# Side chains at the interface of a minibinder and a Selenomonas protein

Target, an Immunity protein 40 domain-containing protein from Selenomonas (possibly one domain of it): MDSKAIVPMEMLEKSISLKSIGFNELAWYGKDAIKAIEYLSNNGTLILGGDVYIISEQRIKLTYDSWYYIPTENRTHQENIDAAKEKAISYIQHFIRKNGNDYLYSIIF

Starting design, a 77-residue minibinder: EPESSREIYDEAVIRIIAFILERIAKALKEEEPDPEKLEAMFEFVEELLSKFEDEEDDEEVRRLMRLYRRLRREFDQ

In silico complex, binder last:
Amino acid sequence: MDSKAIVPMEMLEKSISLKSIGFNELAWYGKDAIKAIEYLSNNGTLILGGDVYIISEQRIKLTYDSWYYIPTENRTHQENIDAAKEKAISYIQHFIRKNGNDYLYSIIF
Amino acid sequence: EPESSREIYDEAVIRIIAFILERIAKALKEEEPDPEKLEAMFEFVEELLSKFEDEEDDEEVRRLMRLYRRLRREFDQ
């Protein structure tokens, strides 16, 4: 069982599978990705980062844009979860403002 | 014995390194990767790996260091 078993069915239904490009992962458009990040973080998941994709010519392509969060020992686990959530949401919001709403985001944890 | 907090954070960093190297390997097999973005990914991995210089006896750390060197050589040619 992979990470997609820990999101609600309605989030899963909005996801796009990355299996066509060889990754056993899910991706979401920006606003849905933010909702997934909030759900995962609120349920105790430390989000380590994510990647950005675009669909071009009916194929999912990696854009090579990403973010990563390095947890630190001088924060509590909950503080790391909260900081990781903030970094992920800020990244996606900035990317949307700069590049628009046509991108997909995977989330790793 | 309780698990040390260092071991927990080291595992997270190792997972990030492995994840990025997987992306680099995929990108090197694709047409027209963005070389500036790939270089940035390599530099970030190198920075993360430097935190493990004293842990060369760890099998996963050694595996990731070898993978990094192999992919770096491929990119640089």

The site combined strands and loops. In the starting model, the binder's first helix ran from the target loop around Pro71 and Glu73, across the strand residues Leu48, Tyr68 and Ile108, to target Phe23 and the acidic pair Glu25 and Asp51. The second helix met target Tyr64, Tyr68 and Ile70.

All structures and outcomes described here were computed, and none was verified by measurement. Each step made one swap in the template, meaning the best binder design up to that point.

## The start of helix 1 and the Glu73 loop

Step 1. When p.Tyr9Phe was introduced into the template, predicted binding held steady. Binder Tyr9 had rested against target Pro71, Thr72 and Glu73 and hydrogen-bonded to the backbone of Thr72 and Arg75. Phenylalanine, lacking the hydroxyl, kept only the packing with Pro71 and Glu73, which suggested that those hydrogen bonds added little at this stage. Tyrosine stayed.

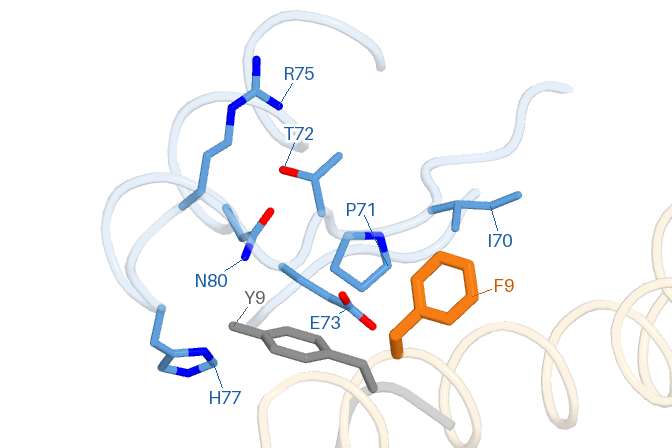
The p.Tyr9Phe swap, with the old side chain in gray, the new one in orange, and target residues including Pro71, Thr72, Glu73 and Arg75 in blue. Only one of the repeated predictions is pictured each time, with dashes for its possible hydrogen bonds; the text counts only contacts that most of the models share.

Step 2. The computed verdict on p.Arg6Lys was essentially unchanged binding. Binder Arg6 had made packing contact and a backbone hydrogen bond with target Glu73, whereas lysine only grazed it. Elsewhere, binder Phe19 gained contact with target Asp51, and binder Tyr9 lost its bond to target Arg75. The template was left as it was.

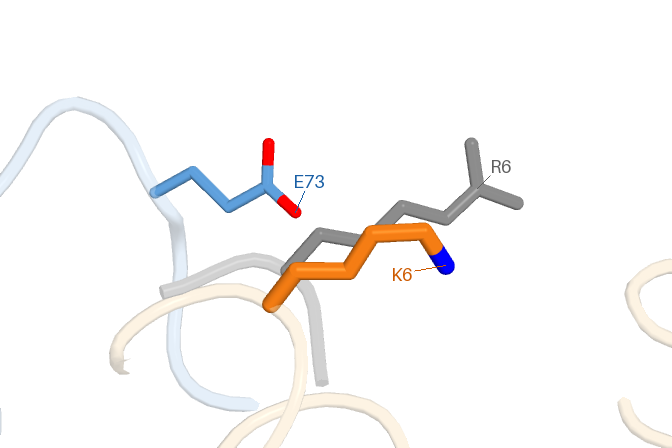
The p.Arg6Lys swap beside target Glu73.

## The central strands and the acidic pair

Step 3. The p.Ile16Glu substitution sharply reduced predicted affinity and was discarded. Binder Ile16 had nestled against target Leu48 and Tyr68. Glutamate could not be placed reliably, so its contacts were unknown. A likely explanation was the cost of stripping water from a charge on a largely nonpolar surface.

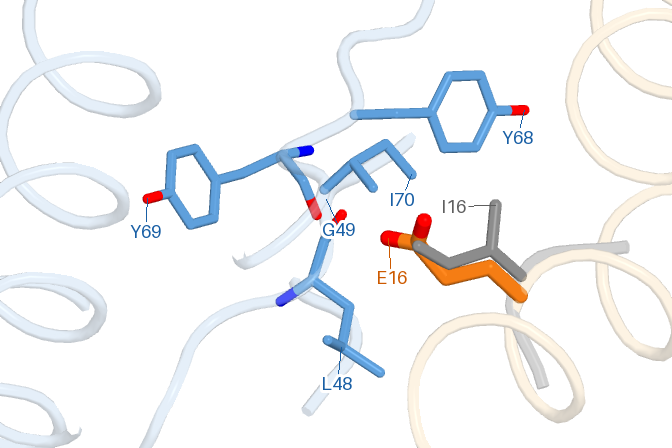
The p.Ile16Glu swap near target Leu48, Tyr68 and Ile70.

Step 4. When p.Lys51Ala was introduced into helix 2, modelled binding stayed about the same. Neither side chain made a lasting contact with the target, which probably explained the indifference. Shifts elsewhere, including a new salt bridge from binder Arg6 to target Glu73, brought no net benefit, and lysine was retained.

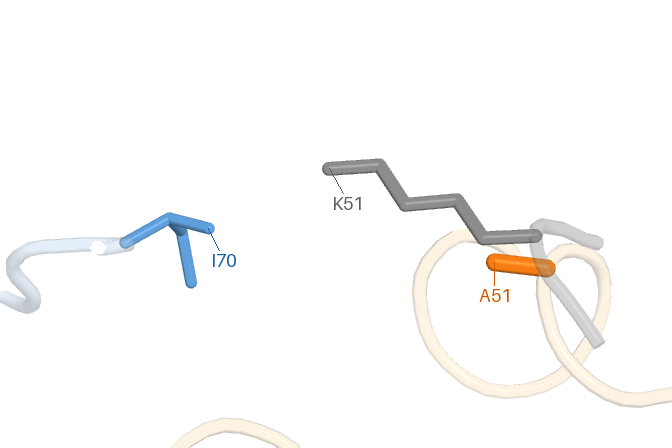
The p.Lys51Ala swap, shown with target Ile70.

Step 5. For p.Phe19Leu, the verdict was little change in predicted binding. Both side chains leaned on target Ile108, so a smaller hydrophobic group seemed to serve as well as the aromatic ring. The template kept Phe19.

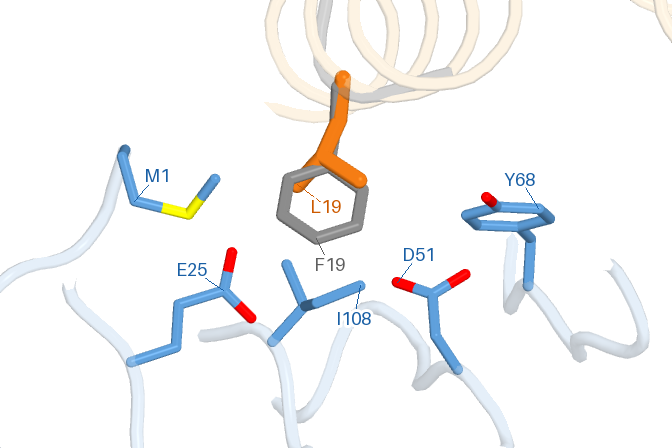
The p.Phe19Leu swap among target Glu25, Asp51, Tyr68 and Ile108.

Step 6. The p.Arg23Ile substitution was roughly neutral for computed affinity and was not adopted. Binder Arg23 had formed salt bridges with target Glu25 and Asp51. Isoleucine gave these up, preserved the packing against target Phe23 and Asp51, and reached target Leu62. The added nonpolar contact may have compensated, since salt bridges often yield little once the loss of water around their charges is paid for.

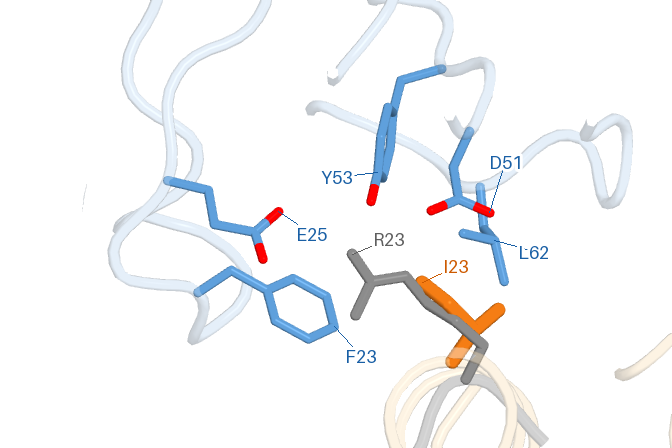
The p.Arg23Ile swap facing target Phe23, Glu25, Asp51 and Leu62.

## The loops around the site

Step 7. When p.Ser5Arg was introduced, predicted binding improved, and this design became the template. Serine had only brushed target Glu73, while the longer arginine reached lightly toward target Arg75, Thr76 and His77. Binder Tyr9 also exchanged its hydrogen bond to the target's Arg75 backbone for one to His77. With such faint direct contacts, the gain may have come partly from better seating of the helix against the loop.

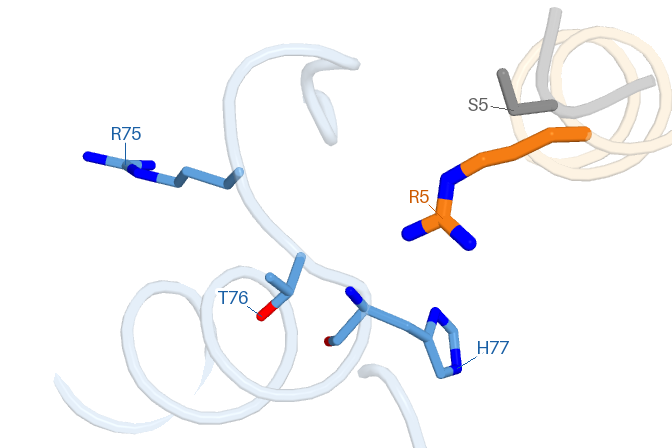
The p.Ser5Arg swap beside target Arg75, Thr76 and His77.

Step 8. The modelled verdict on p.Asp34Gln was no appreciable change in binding. Aspartate, in a binder loop, had no stable partner on the target, whereas glutamine lay against target Tyr64. An extra contact at the rim was evidently not enough, and Asp34 remained.

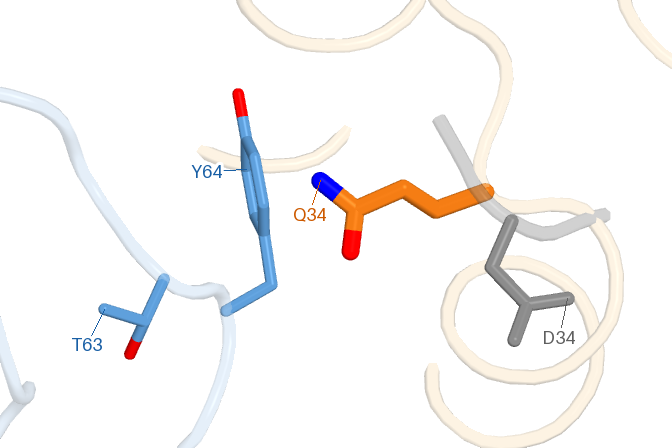
The p.Asp34Gln swap near target Thr63 and Tyr64.

Step 9. The p.Arg23Lys substitution left expected affinity about level. Lysine preserved the salt bridges to target Glu25 and Asp51 and the packing with Phe23 and Leu62, but lacked the hydrogen bond to target Tyr53 that arginine made in this template. Arginine stayed. It shared with lysine and isoleucine a hydrocarbon portion against target Phe23, perhaps the feature that mattered most here.

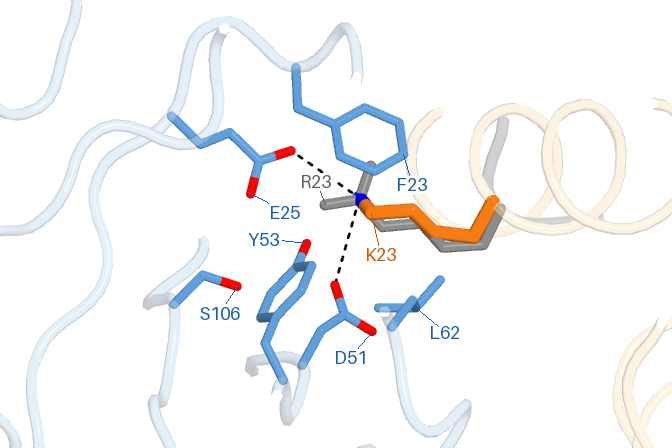
The p.Arg23Lys swap among target Phe23, Glu25, Asp51, Tyr53 and Leu62.

Step 10. When p.Arg6Lys was introduced again, now beside binder Arg5, predicted binding improved, and the swap joined the template. Lysine still lay against target Glu73 but lacked the salt bridge that arginine had made. The gains appeared elsewhere: binder Arg5, Tyr9 and Met41 settled against target Thr76, His77 and Tyr64, respectively. The same swap had been neutral beside Ser5, so its value appeared to depend on its neighbour.

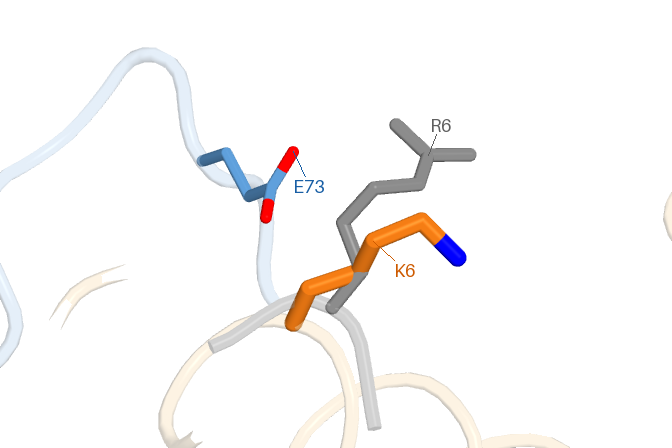
The p.Arg6Lys swap, shown with target Glu73.

Step 11. The verdict on p.Ile8Arg was greatly reduced binding in the model, and the swap was dropped. Isoleucine had made no persistent target contact, and arginine added a hydrogen bond to target His77. However, binder Tyr9 lost its own bond to His77 and its packing with target Leu46, while binder Arg5 lost a bond to the target's Arg75 backbone. The newcomer may have competed for His77 and disturbed a more useful arrangement.

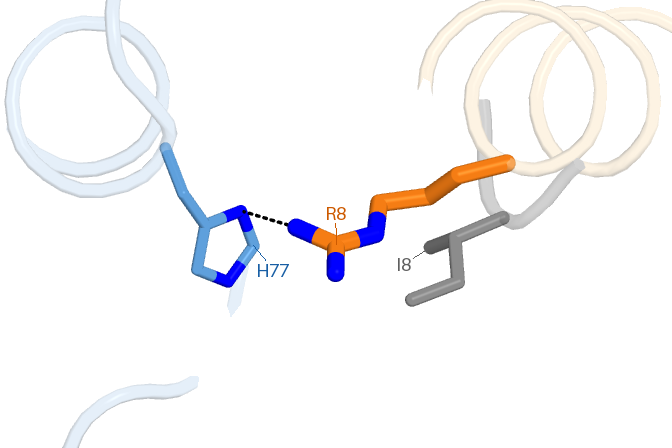
The p.Ile8Arg swap beside target His77.

## The target's aromatic side chains

Step 12. The p.Phe44Gly substitution reduced predicted affinity and was set aside. Binder Phe44, on helix 2, had pressed against target Tyr68, which glycine could hardly reach. Binder Met41 also lost contact with target Tyr64. Removing the ring probably left Tyr68 less covered, and glycine's flexibility may have loosened the helix.

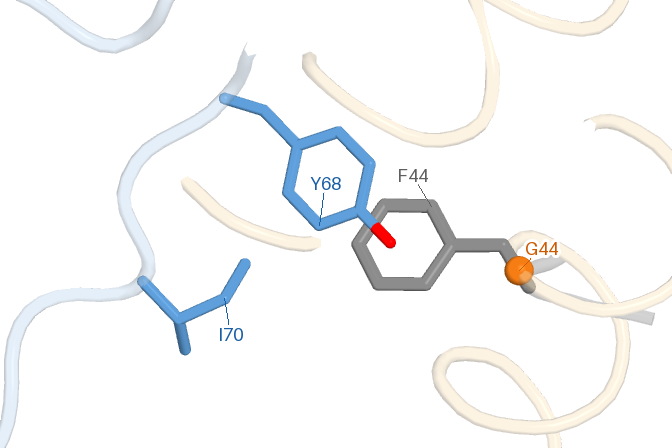
The p.Phe44Gly swap near target Tyr68 and Ile70.

Step 13. When p.Lys26Ile was introduced into helix 1, computed binding declined, so lysine stayed. Both residues touched target Phe23, but only lysine hydrogen-bonded to the backbone of target Ile21, something a hydrocarbon side chain cannot do. That loss was a plausible cause, although the distant binder Arg5 also lost contacts with target Glu73 and Thr76.

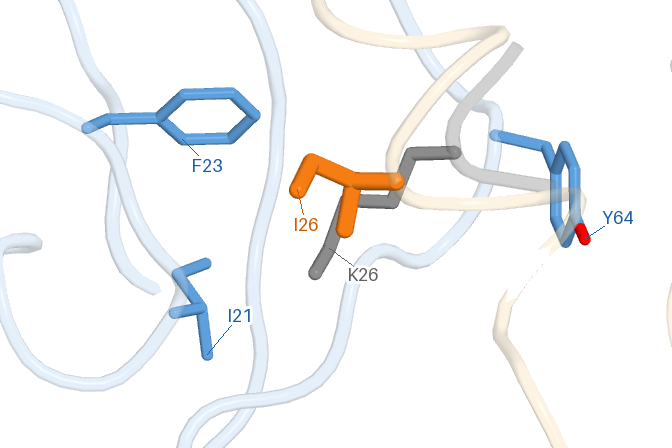
The p.Lys26Ile swap with target Ile21, Phe23 and Tyr64.

## The surface around target Leu48

Step 14. The predicted verdict on p.Ala12Trp was much weaker binding, and the template kept alanine. Binder Ala12 had sat against target Leu48, while tryptophan touched Leu46, Pro71 and His77 as well. Meanwhile, binder Tyr9 lost target Leu46, and binder Arg5 lost its hold on target Arg75 and Thr76. The bulky ring seemed to win its contacts at its neighbours' expense.

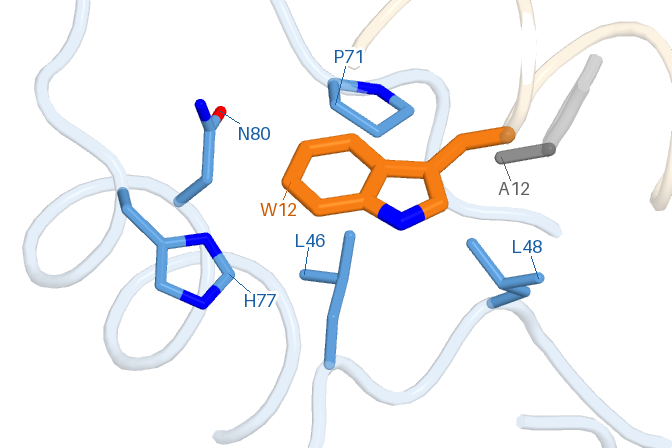
The p.Ala12Trp swap among target Leu46, Leu48, Pro71 and His77.

Step 15. The p.Val13Ile substitution was about neutral for modelled affinity. The extra carbon turned a glancing contact with target Ile70 into proper packing. There was apparently room for it but little to gain, and valine remained.

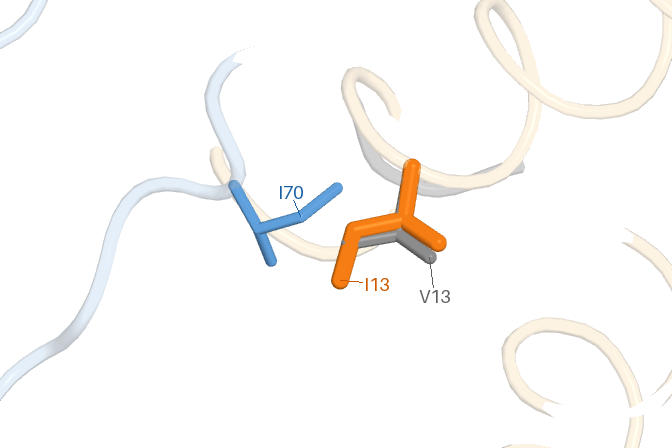
The p.Val13Ile swap beside target Ile70.

Step 16. When p.Ala12Val was introduced, predicted binding declined, though less than with tryptophan, and alanine again stayed. Valine kept target Leu48 and added Pro71, but binder Tyr9 lost target Leu46. The penalty grew with side-chain size, suggesting that the helix needed to approach the target closely here.

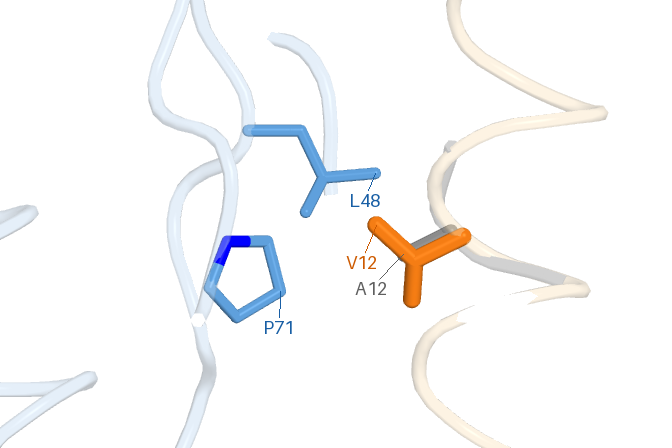
The p.Ala12Val swap near target Leu48 and Pro71.

Step 17. The verdict on p.Ile16Arg was a large fall in predicted binding, and the swap was rejected. Arginine formed a salt bridge with target Asp51, hydrogen-bonded to the target's Trp67 backbone, and lay along Tyr68 and Ile108. Yet it gave up isoleucine's contact with target Leu48, and binder Arg5 lost a bond to target Glu73. Charges of both signs had fared badly, pointing to a need for nonpolar packing at this position.

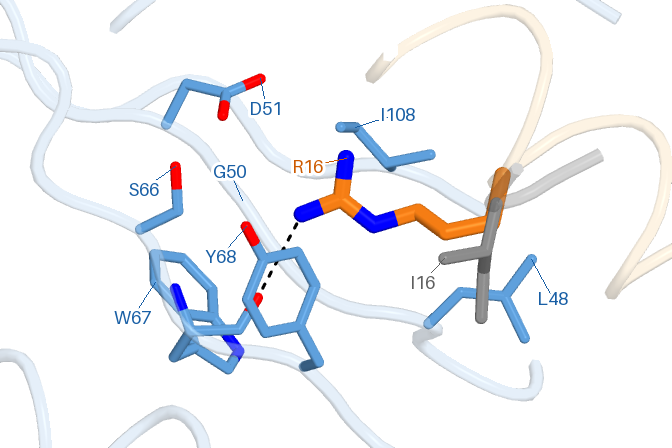
The p.Ile16Arg swap among target Leu48, Asp51, Trp67, Tyr68 and Ile108.

## The whole interface

The best design carried p.Ser5Arg + p.Arg6Lys. Its predicted binding was far better than that of the starting design, and its interface was modelled with confidence.

Final sequence: EPESRKEIYDEAVIRIIAFILERIAKALKEEEPDPEKLEAMFEFVEELLSKFEDEEDDEEVRRLMRLYRRLRREFDQ

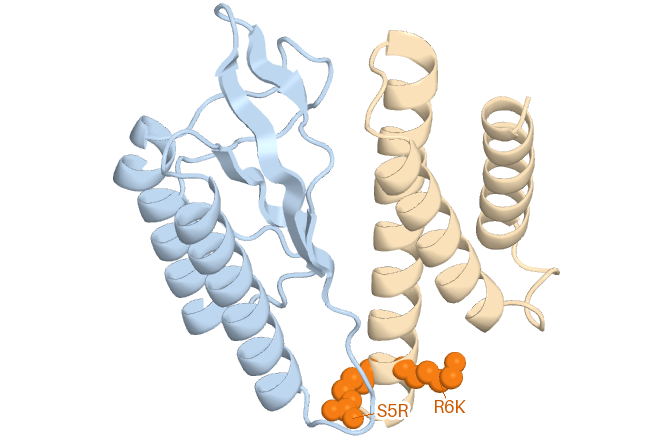
The final complex, with the target in pale blue, the binder in pale orange, and the side chains changed by p.Ser5Arg + p.Arg6Lys as orange spheres.

The predictions favored a close, nonpolar centre, with a small Ala12 and a hydrophobic Ile16 against target Leu48, and binder Phe44 helping to cover target Tyr68. At one end of helix 1 they favored Arg5 together with Lys6, with the aromatic Tyr9 seated among target Leu46, Pro71 and His77. At the other they favored Lys26, able to hydrogen-bond to the target backbone. Binder positions 13 and 19 accepted a similar hydrophobic residue, and position 23 accepted arginine, lysine or isoleucine against target Phe23.

The predictions disfavored charge at binder position 16, added bulk at 12, arginine at 8, isoleucine at 26 and glycine at 44. Several of those swaps created contacts of their own, so against this target a new contact had to be weighed against those it displaced.